Target, restriction endonuclease subunit R from a Bacteroidota bacterium (possibly a single domain of it): MFDALNFPSYSFQIQEADRKKMIFDVVRKKFVILTPEEWVRQHVLHHLIYDKAYSASLLAVETGIKFQGMIRRCDIVAYKNNEPYLLVECKAPHILLSPEVVAQIARYQSVLKVPYLFISNGIRHLCLKRNETGRIEMCEEIPHFL

Starting design, a minibinder of 65 residues: KQSELEDIIFILEAYYNQLESELYEVEKNGKNSDKAKTIKRFMKEAKESIKEIKNSKEYKELKKQ

Backbone model:
């Protein structure tokens, strides 16, 4: 059903219910409907946990962040020191990450001033960090938690 | 507001640089004209978007200070 993504291979729990494929979400601790976007989201979650040492307890999925009286929806948020540290935006693999799409995501999330932003459609990845001068720059990979 | 426009420009510049590096690797391997074609289109779109932001009235007033 779903093609290989530009991530390491992971072991997923997949089952079928009511003629729909379901995938176990290790953060939300339940099966959710396996869509192309969910396929990407679960890969990012596994990458964070197993390759970058993020604790599942410090990850939130499909959640809102309150910032200066506003709520911004995010696909994944990783917390560090009780603050949002990394924001992730997931797109289905067939959604091209054109500069227009990237700019739209950046405009929406930039007001949060979170240190890292990761945008992925599972094939193409863009990792951004805010440096010490406040300028946005590219990083090659999601930072290891520690 | 003024940092938002600069953030968008910085992000587009960063993406352009990533695309440029990818184009070099793809063309170095000599095969995937469809991938290279898409990368070139994205680079053009990024440059055009940056130019449009820099030519906007809002951005020009920001840089007068």
């Amino acid at each position: 059903m779903f093609d290989a993504l530009n991530f390491p291979s992971y072991s997923f729990q997949i089952q079928e219910a009511d003629r729909k494929k379901m995938i176990f979400d290790v953060v939300r601790k339940k099966f959710v409907i396996l869509t192309p976007e969910e396929w990407v989201r679960q890969h990012v979650l596994h990458h964070l946990i197993y390759d970058k040492a993020y604790s599942a307890s410090l990850l939130a999925v499909e959640t809102g962040i309150k910032f200066q009286g506003m709520i911004r929806r995010c696909d994944i948020v990783a917390y560090k020191n009780n603050e949002p540290y990394l924001l992730v935006e997931c797109k289905a693999p067939h959604i091209l990450l054109s500069p227009e799409v990237v700019a739209q995501i950046a405009r929406y999330q930039s007001v949060l001033k979170v240190p890292y932003l990761f945008i992925s459609n599972g094939i193409r990845h863009l990792c951004l960090k805010r440096n010490e001068t406040g300028r946005i720059e590219m990083c090659e990979e999601i930072p290891h938690f520690l | 507001k003024q940092s938002e426009l600069e953030d968008i420009i910085f992000i587009l510049e960063a993406y352009y640089n990533q695309l440029e590096s990818e184009l070099y690797e793809v063309e170095k391997n000599g095969k995937n004209s469809d991938k290279a074609k898409t990368i070139k289109r994205f680079m053009k779109e990024a440059k055009e978007s940056i130019k449009e932001i820099k030519n906007s009235k809002e951005y020009k007033e920001l840089k007068k200070q």

The site on the target combined a loop (Leu96 to Ser98), the helix that follows it (Pro99 to Val111) and neighbouring strands bearing Leu126, Leu128, Ile136 and Met138. This largely hydrophobic surface was accompanied by the basic residues Arg107, Lys113, Arg124, Arg130 and Arg135. In the starting design, the first helix of the binder presented both nonpolar and acidic side chains to the site, while Phe42, Glu45 and Ala46 of its second helix gathered around target Pro99. All structures and effects on binding described here were computed, not measured.

## Mutant 1: F10I

The F10I substitution left predicted affinity about the same as that of the starting design. Phe10, in the first helix of the binder, had rested against target Arg135, whereas isoleucine lay against target Ile136. One packing partner appeared to make up for the other, and the substitution was not kept.

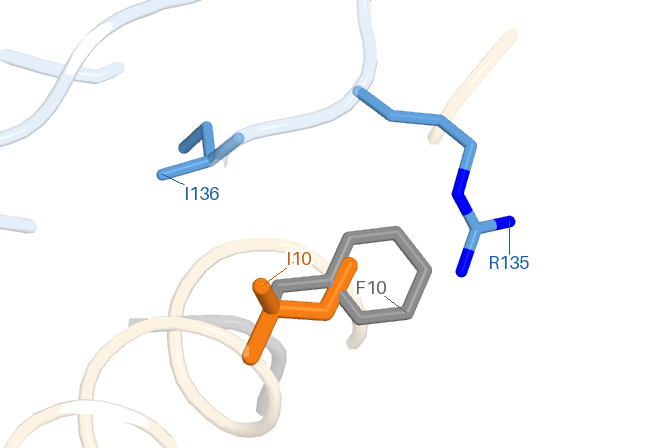
F10I beside target Arg135 and Ile136, with the old side chain in gray, the new one in orange and target residues in blue. Each close-up shows one of several predicted models, with close polar atoms joined by dashes; the text counts only contacts that most of the models share.

## Mutant 2: Q18L

Q18L, further along the first helix, was predicted to stabilize the complex. Gln18 had formed a hydrogen bond to the backbone of target His125 and touched Met138; leucine gave up these contacts and packed against target Arg124, whose long aliphatic stem can accommodate a nonpolar neighbour.

Elsewhere, binder Asp7 gained a hydrogen bond and packing with target Ser110, and binder Glu4 reached target Val111. Binder Phe10, Ala14 and Tyr15 lost contact with target Arg135, Met138 and Pro99, respectively. The benefit may therefore have come partly from a resettling of the helix. This mutant became the best design so far.

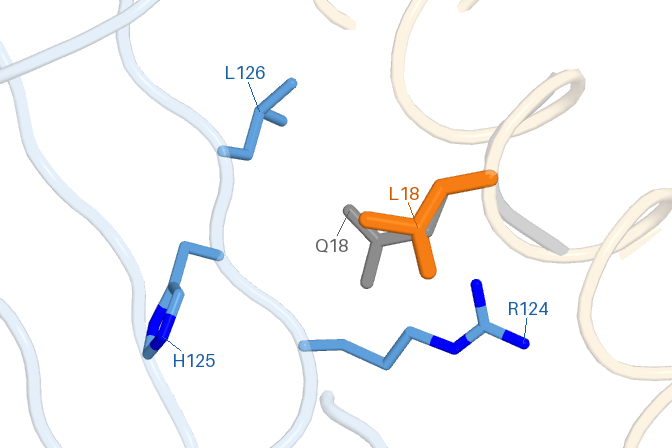
Q18L with target Arg124, His125 and Leu126, the old binder superimposed on the new pose.

## Mutant 3: Y15F

Adding Y15F to the Q18L design gave a far lower predicted affinity. Tyr15, midway along the first helix, had hydrogen-bonded to the backbone of target Leu97 while lying against Leu97, Val102 and Leu126. Phenylalanine still touched Leu97 and Val102 and added Pro99, but lost the hydrogen bond and Leu126. Binder Ile11 also parted from target Ile136. Since the two side chains differ only by a hydroxyl, that group probably anchored the ring to the target loop. Tyr15 was retained.

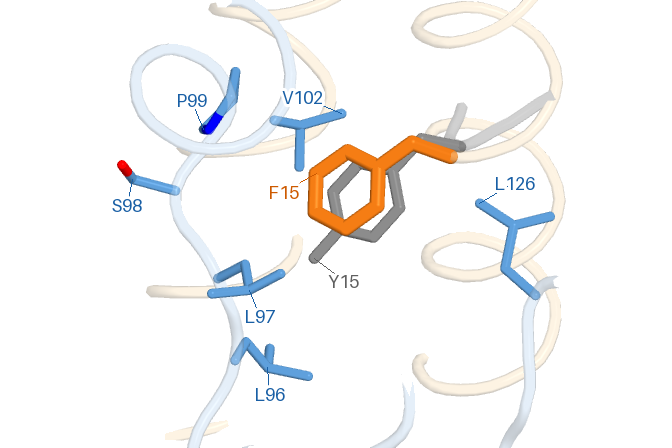
Y15F among target Leu96 to Pro99, Val102 and Leu126.

## Mutant 4: I8T

The I8T mutant was predicted to bind worse than the best design so far. From the first helix of the binder, Ile8 had covered Ala103, Ala106 and Arg107 on the target helix, but threonine reached only Ala103. Alanines leave room for a bulky nonpolar partner, and the smaller, more polar threonine presumably filled that space poorly. The substitution was discarded.

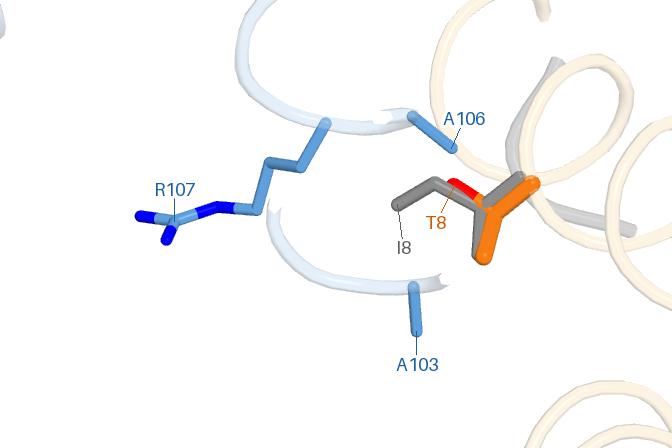
I8T opposite target Ala103, Ala106 and Arg107.

## Mutant 5: L18T

L18T was predicted to destabilize the complex greatly. Binder Leu18 had leaned on target Arg124, while threonine made no lasting contact with the target. Near the start of the same helix, binder Glu4 also lost its interactions with target Arg107 and Val111, although binder Phe10 and Tyr15 gained some packing. Threonine seemed too short to offer either the packing of leucine or the backbone hydrogen bond of the original glutamine. Leu18 stayed.

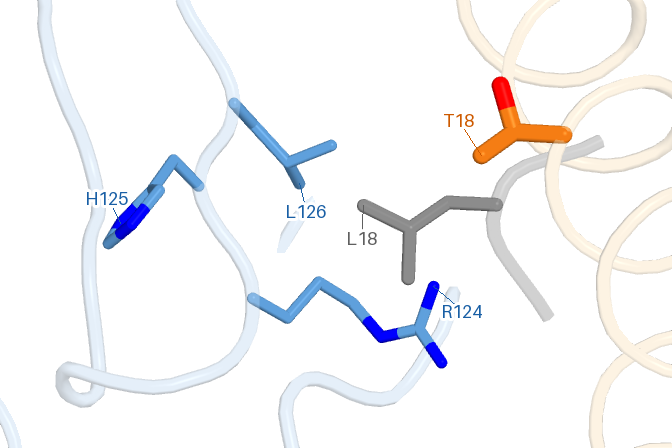
L18T near target Arg124, His125 and Leu126.

## Mutant 6: L5E

Predicted affinity was higher with L5E. Neither leucine nor glutamate at this position early in the first helix held a stable contact with the target, so the contacts did not explain the gain. An added negative charge may have complemented the basic site at a distance. The mutant, carrying both L5E and Q18L, became the best design so far.

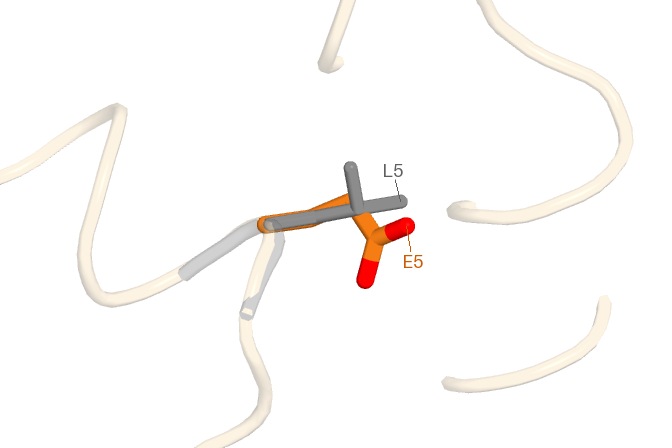
L5E on the binder, with no target residue near enough to be drawn.

## Mutant 7: Y15F

Made in the design carrying L5E and Q18L, Y15F was again predicted to bind far worse. The hydrogen bond to the backbone of target Leu97 and the contact with Leu126 disappeared as before, and the ring lay against Leu97, Ser98, Pro99 and Val102. Binder Glu4 and Leu12 also lost target Val111 and Ala103, respectively. Extra packing along the loop apparently could not replace the hydroxyl, and the substitution was dropped.

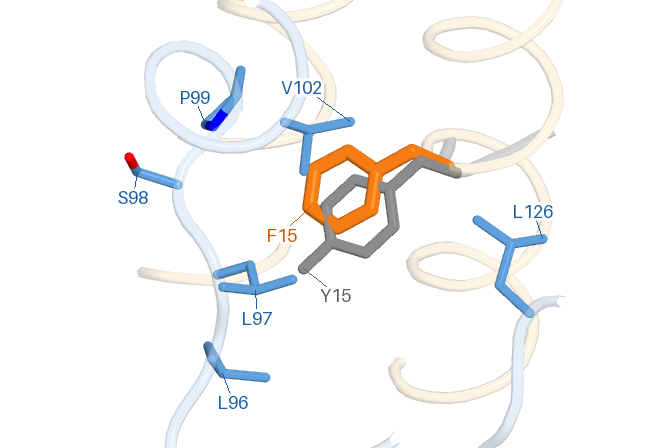
Y15F in the design carrying L5E, with target Leu96 to Pro99, Val102 and Leu126.

## Mutant 8: E4P

E4P was predicted to leave the stability of the complex essentially unchanged. Binder Glu4 had formed a salt bridge with target Arg107 and packed against both Arg107 and Val111; proline kept only the contact with Val111. The salt bridge thus seemed to contribute little, or its loss was offset by proline, which is often well accommodated at the start of a helix. The substitution was not carried forward.

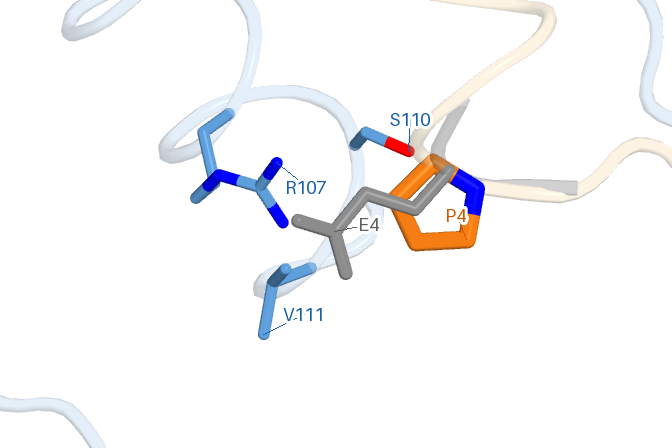
E4P next to target Arg107, Ser110 and Val111.

## Mutant 9: K35I

With K35I, in the second helix, the design was predicted to bind about as well as before. Binder Lys35 had only grazed target His94, and isoleucine had no persistent partner. The position appeared too peripheral for the exchange of a charged side chain for a nonpolar one to matter, and Lys35 remained.

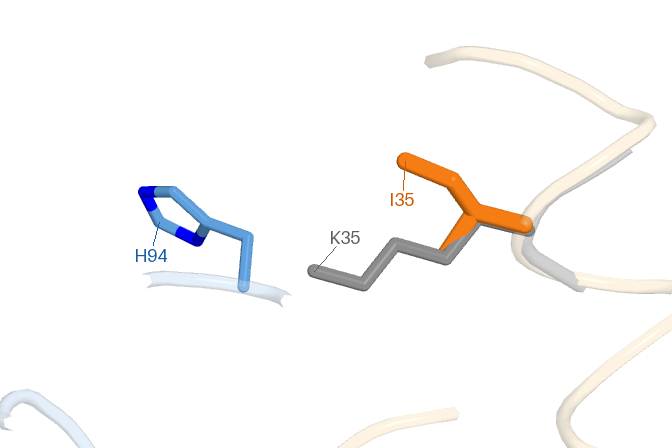
K35I and target His94.

## Mutant 10: E25N

E25N had no appreciable effect on predicted affinity. Glu25, late in the first helix of the binder, was in marginal contact with target Arg124, as was the asparagine that replaced it. The glutamate had formed no salt bridge there, which probably explains why its charge was dispensable. The best design so far was unchanged.

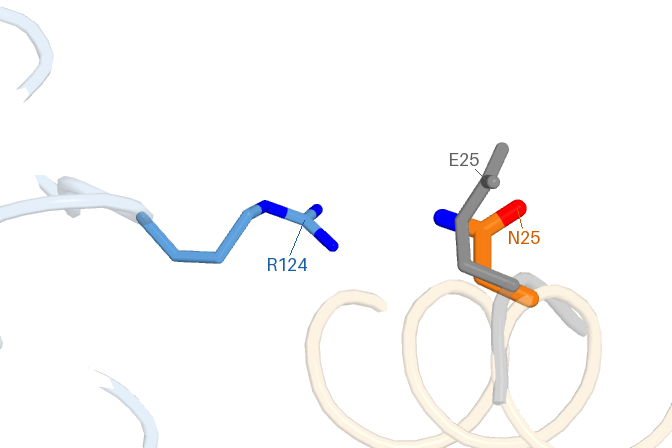
E25N and target Arg124.

## Mutant 11: E25A

The E25A mutant was predicted to bind comparably to the best design so far. Alanine, like glutamate, sat at the very limit of contact with target Arg124. Acidic, neutral polar and small nonpolar residues had now fared alike, suggesting that this side chain added little to the interface. Glu25 was kept.

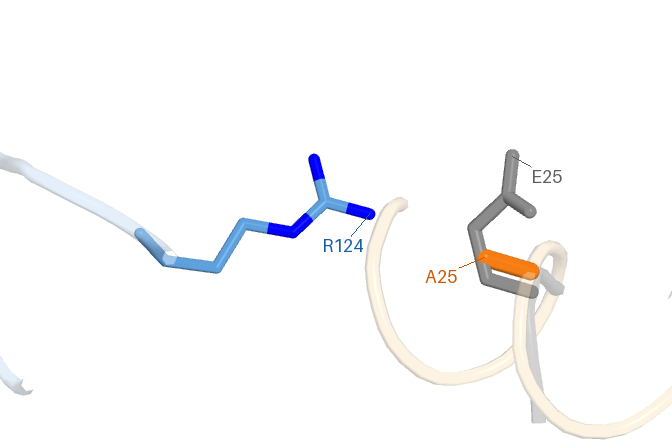
E25A and target Arg124.

## Mutant 12: S21T

S21T was predicted neither to stabilize nor to destabilize the complex. Ser21, in the first helix of the binder, had hydrogen-bonded to target Arg124, whereas threonine merely brushed it. Hydrogen bonds at the edge of an interface compete with water, which may be why this loss went unpenalized. The substitution was not adopted.

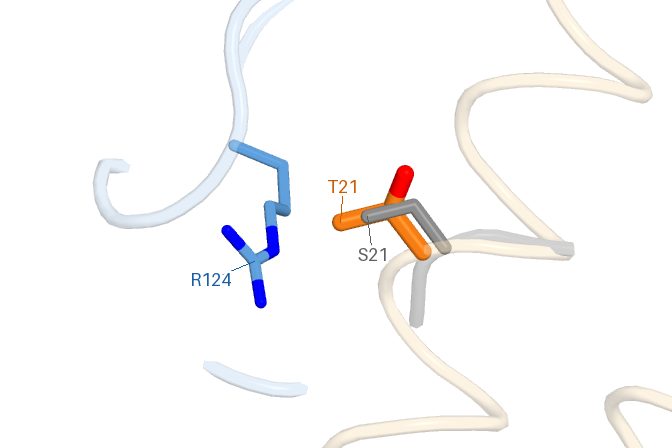
S21T beside target Arg124.

## Mutant 13: Y15M

Predicted affinity was much lower with Y15M. Methionine touched target Ser98, Pro99 and Val102, but lacked the hydrogen bond of tyrosine to the Leu97 backbone and its packing against Leu97 and Leu126. Along the helix, binder Glu4, Leu12 and Leu18 lost target Val111, Ala103 and Arg124, respectively. Together with Y15F, this suggested that hydrophobic bulk alone was insufficient and that the position needed a hydroxyl held in place by a rigid ring. Tyr15 was again retained.

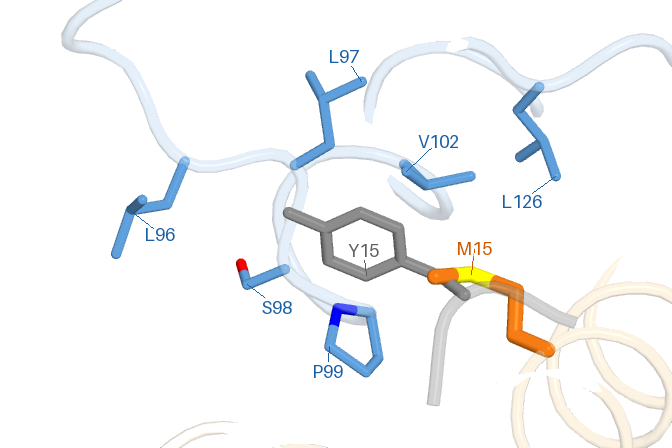
Y15M among target Leu96 to Pro99, Val102 and Leu126.

## Mutant 14: D7F

D7F, early in the first helix, was predicted to destabilize the complex severely. Binder Asp7 had formed a salt bridge with target Arg130 and a hydrogen bond to Ser110, while touching Ser110 and Ile136. Phenylalanine lay against target Ala106, Ser110 and Ile136 but could make neither polar interaction. Among other changes, binder Phe10 and Leu18 lost target Leu128 and Arg124, respectively. This part of the site seemed to favor a compact carboxylate, and the large ring may also have disturbed the seating of the helix. Asp7 stayed.

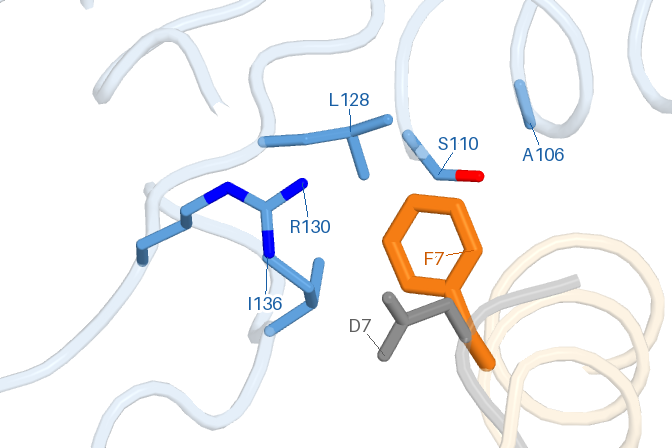
D7F with target Ala106, Ser110, Leu128, Arg130 and Ile136.

## Mutant 15: E22Y

The E22Y mutant was predicted to bind far worse. Glu22, in the first helix of the binder, had formed a salt bridge with target Arg124. The mutant could not be placed reliably on the target, so no contacts could be assigned to the tyrosine. Either the lost charge or the bulk of the ring might have been responsible. The substitution was discarded.

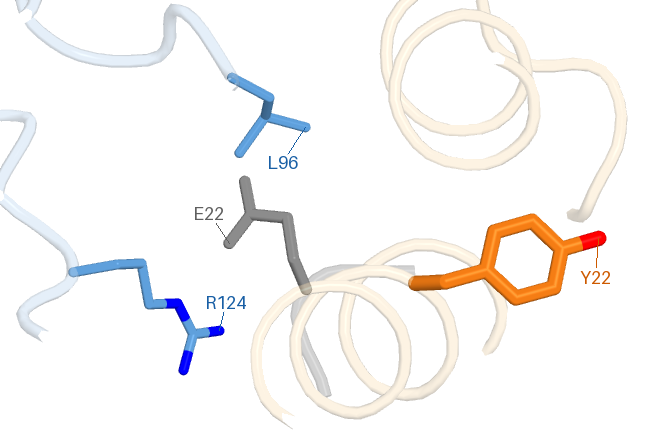
E22Y with target Leu96 and Arg124, the mutant superimposed on the pose of the earlier design.

## Mutant 16: E22M

E22M gave a predicted affinity similar to that of the best design so far. Methionine exchanged the salt bridge for packing against target Leu96 and Arg124, while binder Ile39 lost its contact with Leu96. A negative charge was therefore not essential here. The result with tyrosine more likely reflected a rigid ring that did not fit where a flexible chain could. Glu22 was kept.

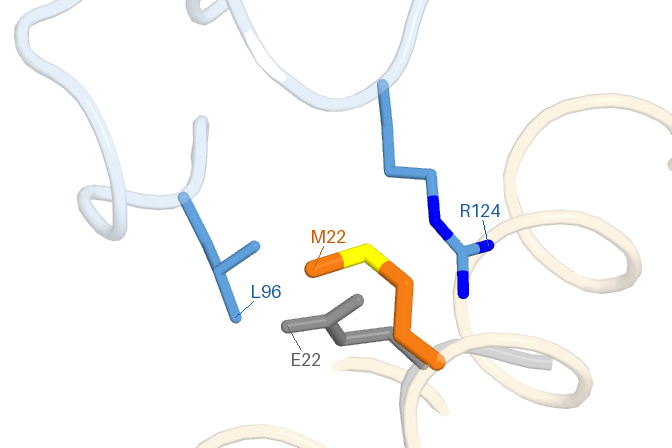
E22M with target Leu96 and Arg124.

## Mutant 17: F10G

F10G was predicted to destabilize the complex. In the best design so far, binder Phe10 lay across Leu128, Ile136, Glu137 and Met138 on the target strands, whereas glycine scarcely reached Ile136. The binder shifted on the target: its Glu4 and Ile8 lost target Val111 and Ala106, respectively, and its Tyr15 traded packing with target Leu97 for Pro99 and Arg124. Isoleucine had been tolerated here in the starting design, so the cost probably came from removing nonpolar bulk, perhaps compounded by the low helix propensity of glycine. Phe10 remained.

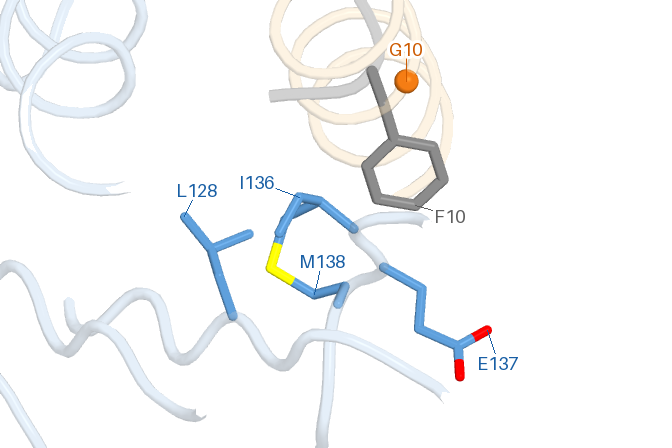
F10G facing target Leu128, Ile136, Glu137 and Met138.

## Final design

The best design overall was mutant 6, carrying L5E and Q18L. It was predicted to bind far better than the starting design, and its interface was modelled with confidence.

Final sequence: KQSEEEDIIFILEAYYNLLESELYEVEKNGKNSDKAKTIKRFMKEAKESIKEIKNSKEYKELKKQ

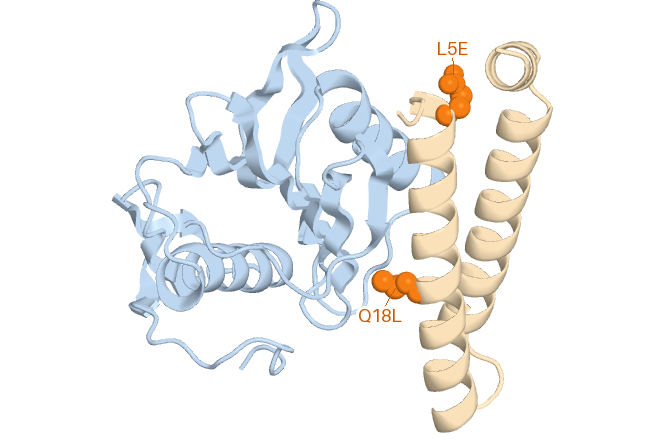
The whole final complex, with the target in pale blue, the binder in pale orange and the side chains introduced by L5E and Q18L as orange spheres.

## What the target wants from a binder

The predictions favored a helix that laid nonpolar side chains across the site and secured them with specific polar contacts. Binder position 15 called for tyrosine, hydrogen-bonded to the backbone of target Leu97, and position 7 suited a small acidic residue able to engage target Ser110 and Arg130. Substantial hydrophobic side chains were favored at position 8 against the target helix, at position 10 on the strands and at position 18, where leucine met target Arg124. Binder Ile11, Leu12, Ala14, Leu19, Ile39 and Phe42 extended this packing in the model but were not varied.

Glutamate was favored over leucine at binder position 5 despite making no lasting contact. Positions 4, 21, 25 and 35 tolerated the substitutions tried without benefiting from them, and position 22 accepted a flexible side chain, whether glutamate or methionine. The predictions argued against phenylalanine or methionine at position 15, threonine at positions 8 and 18, glycine at position 10, and the aromatic rings tried at positions 7 and 22.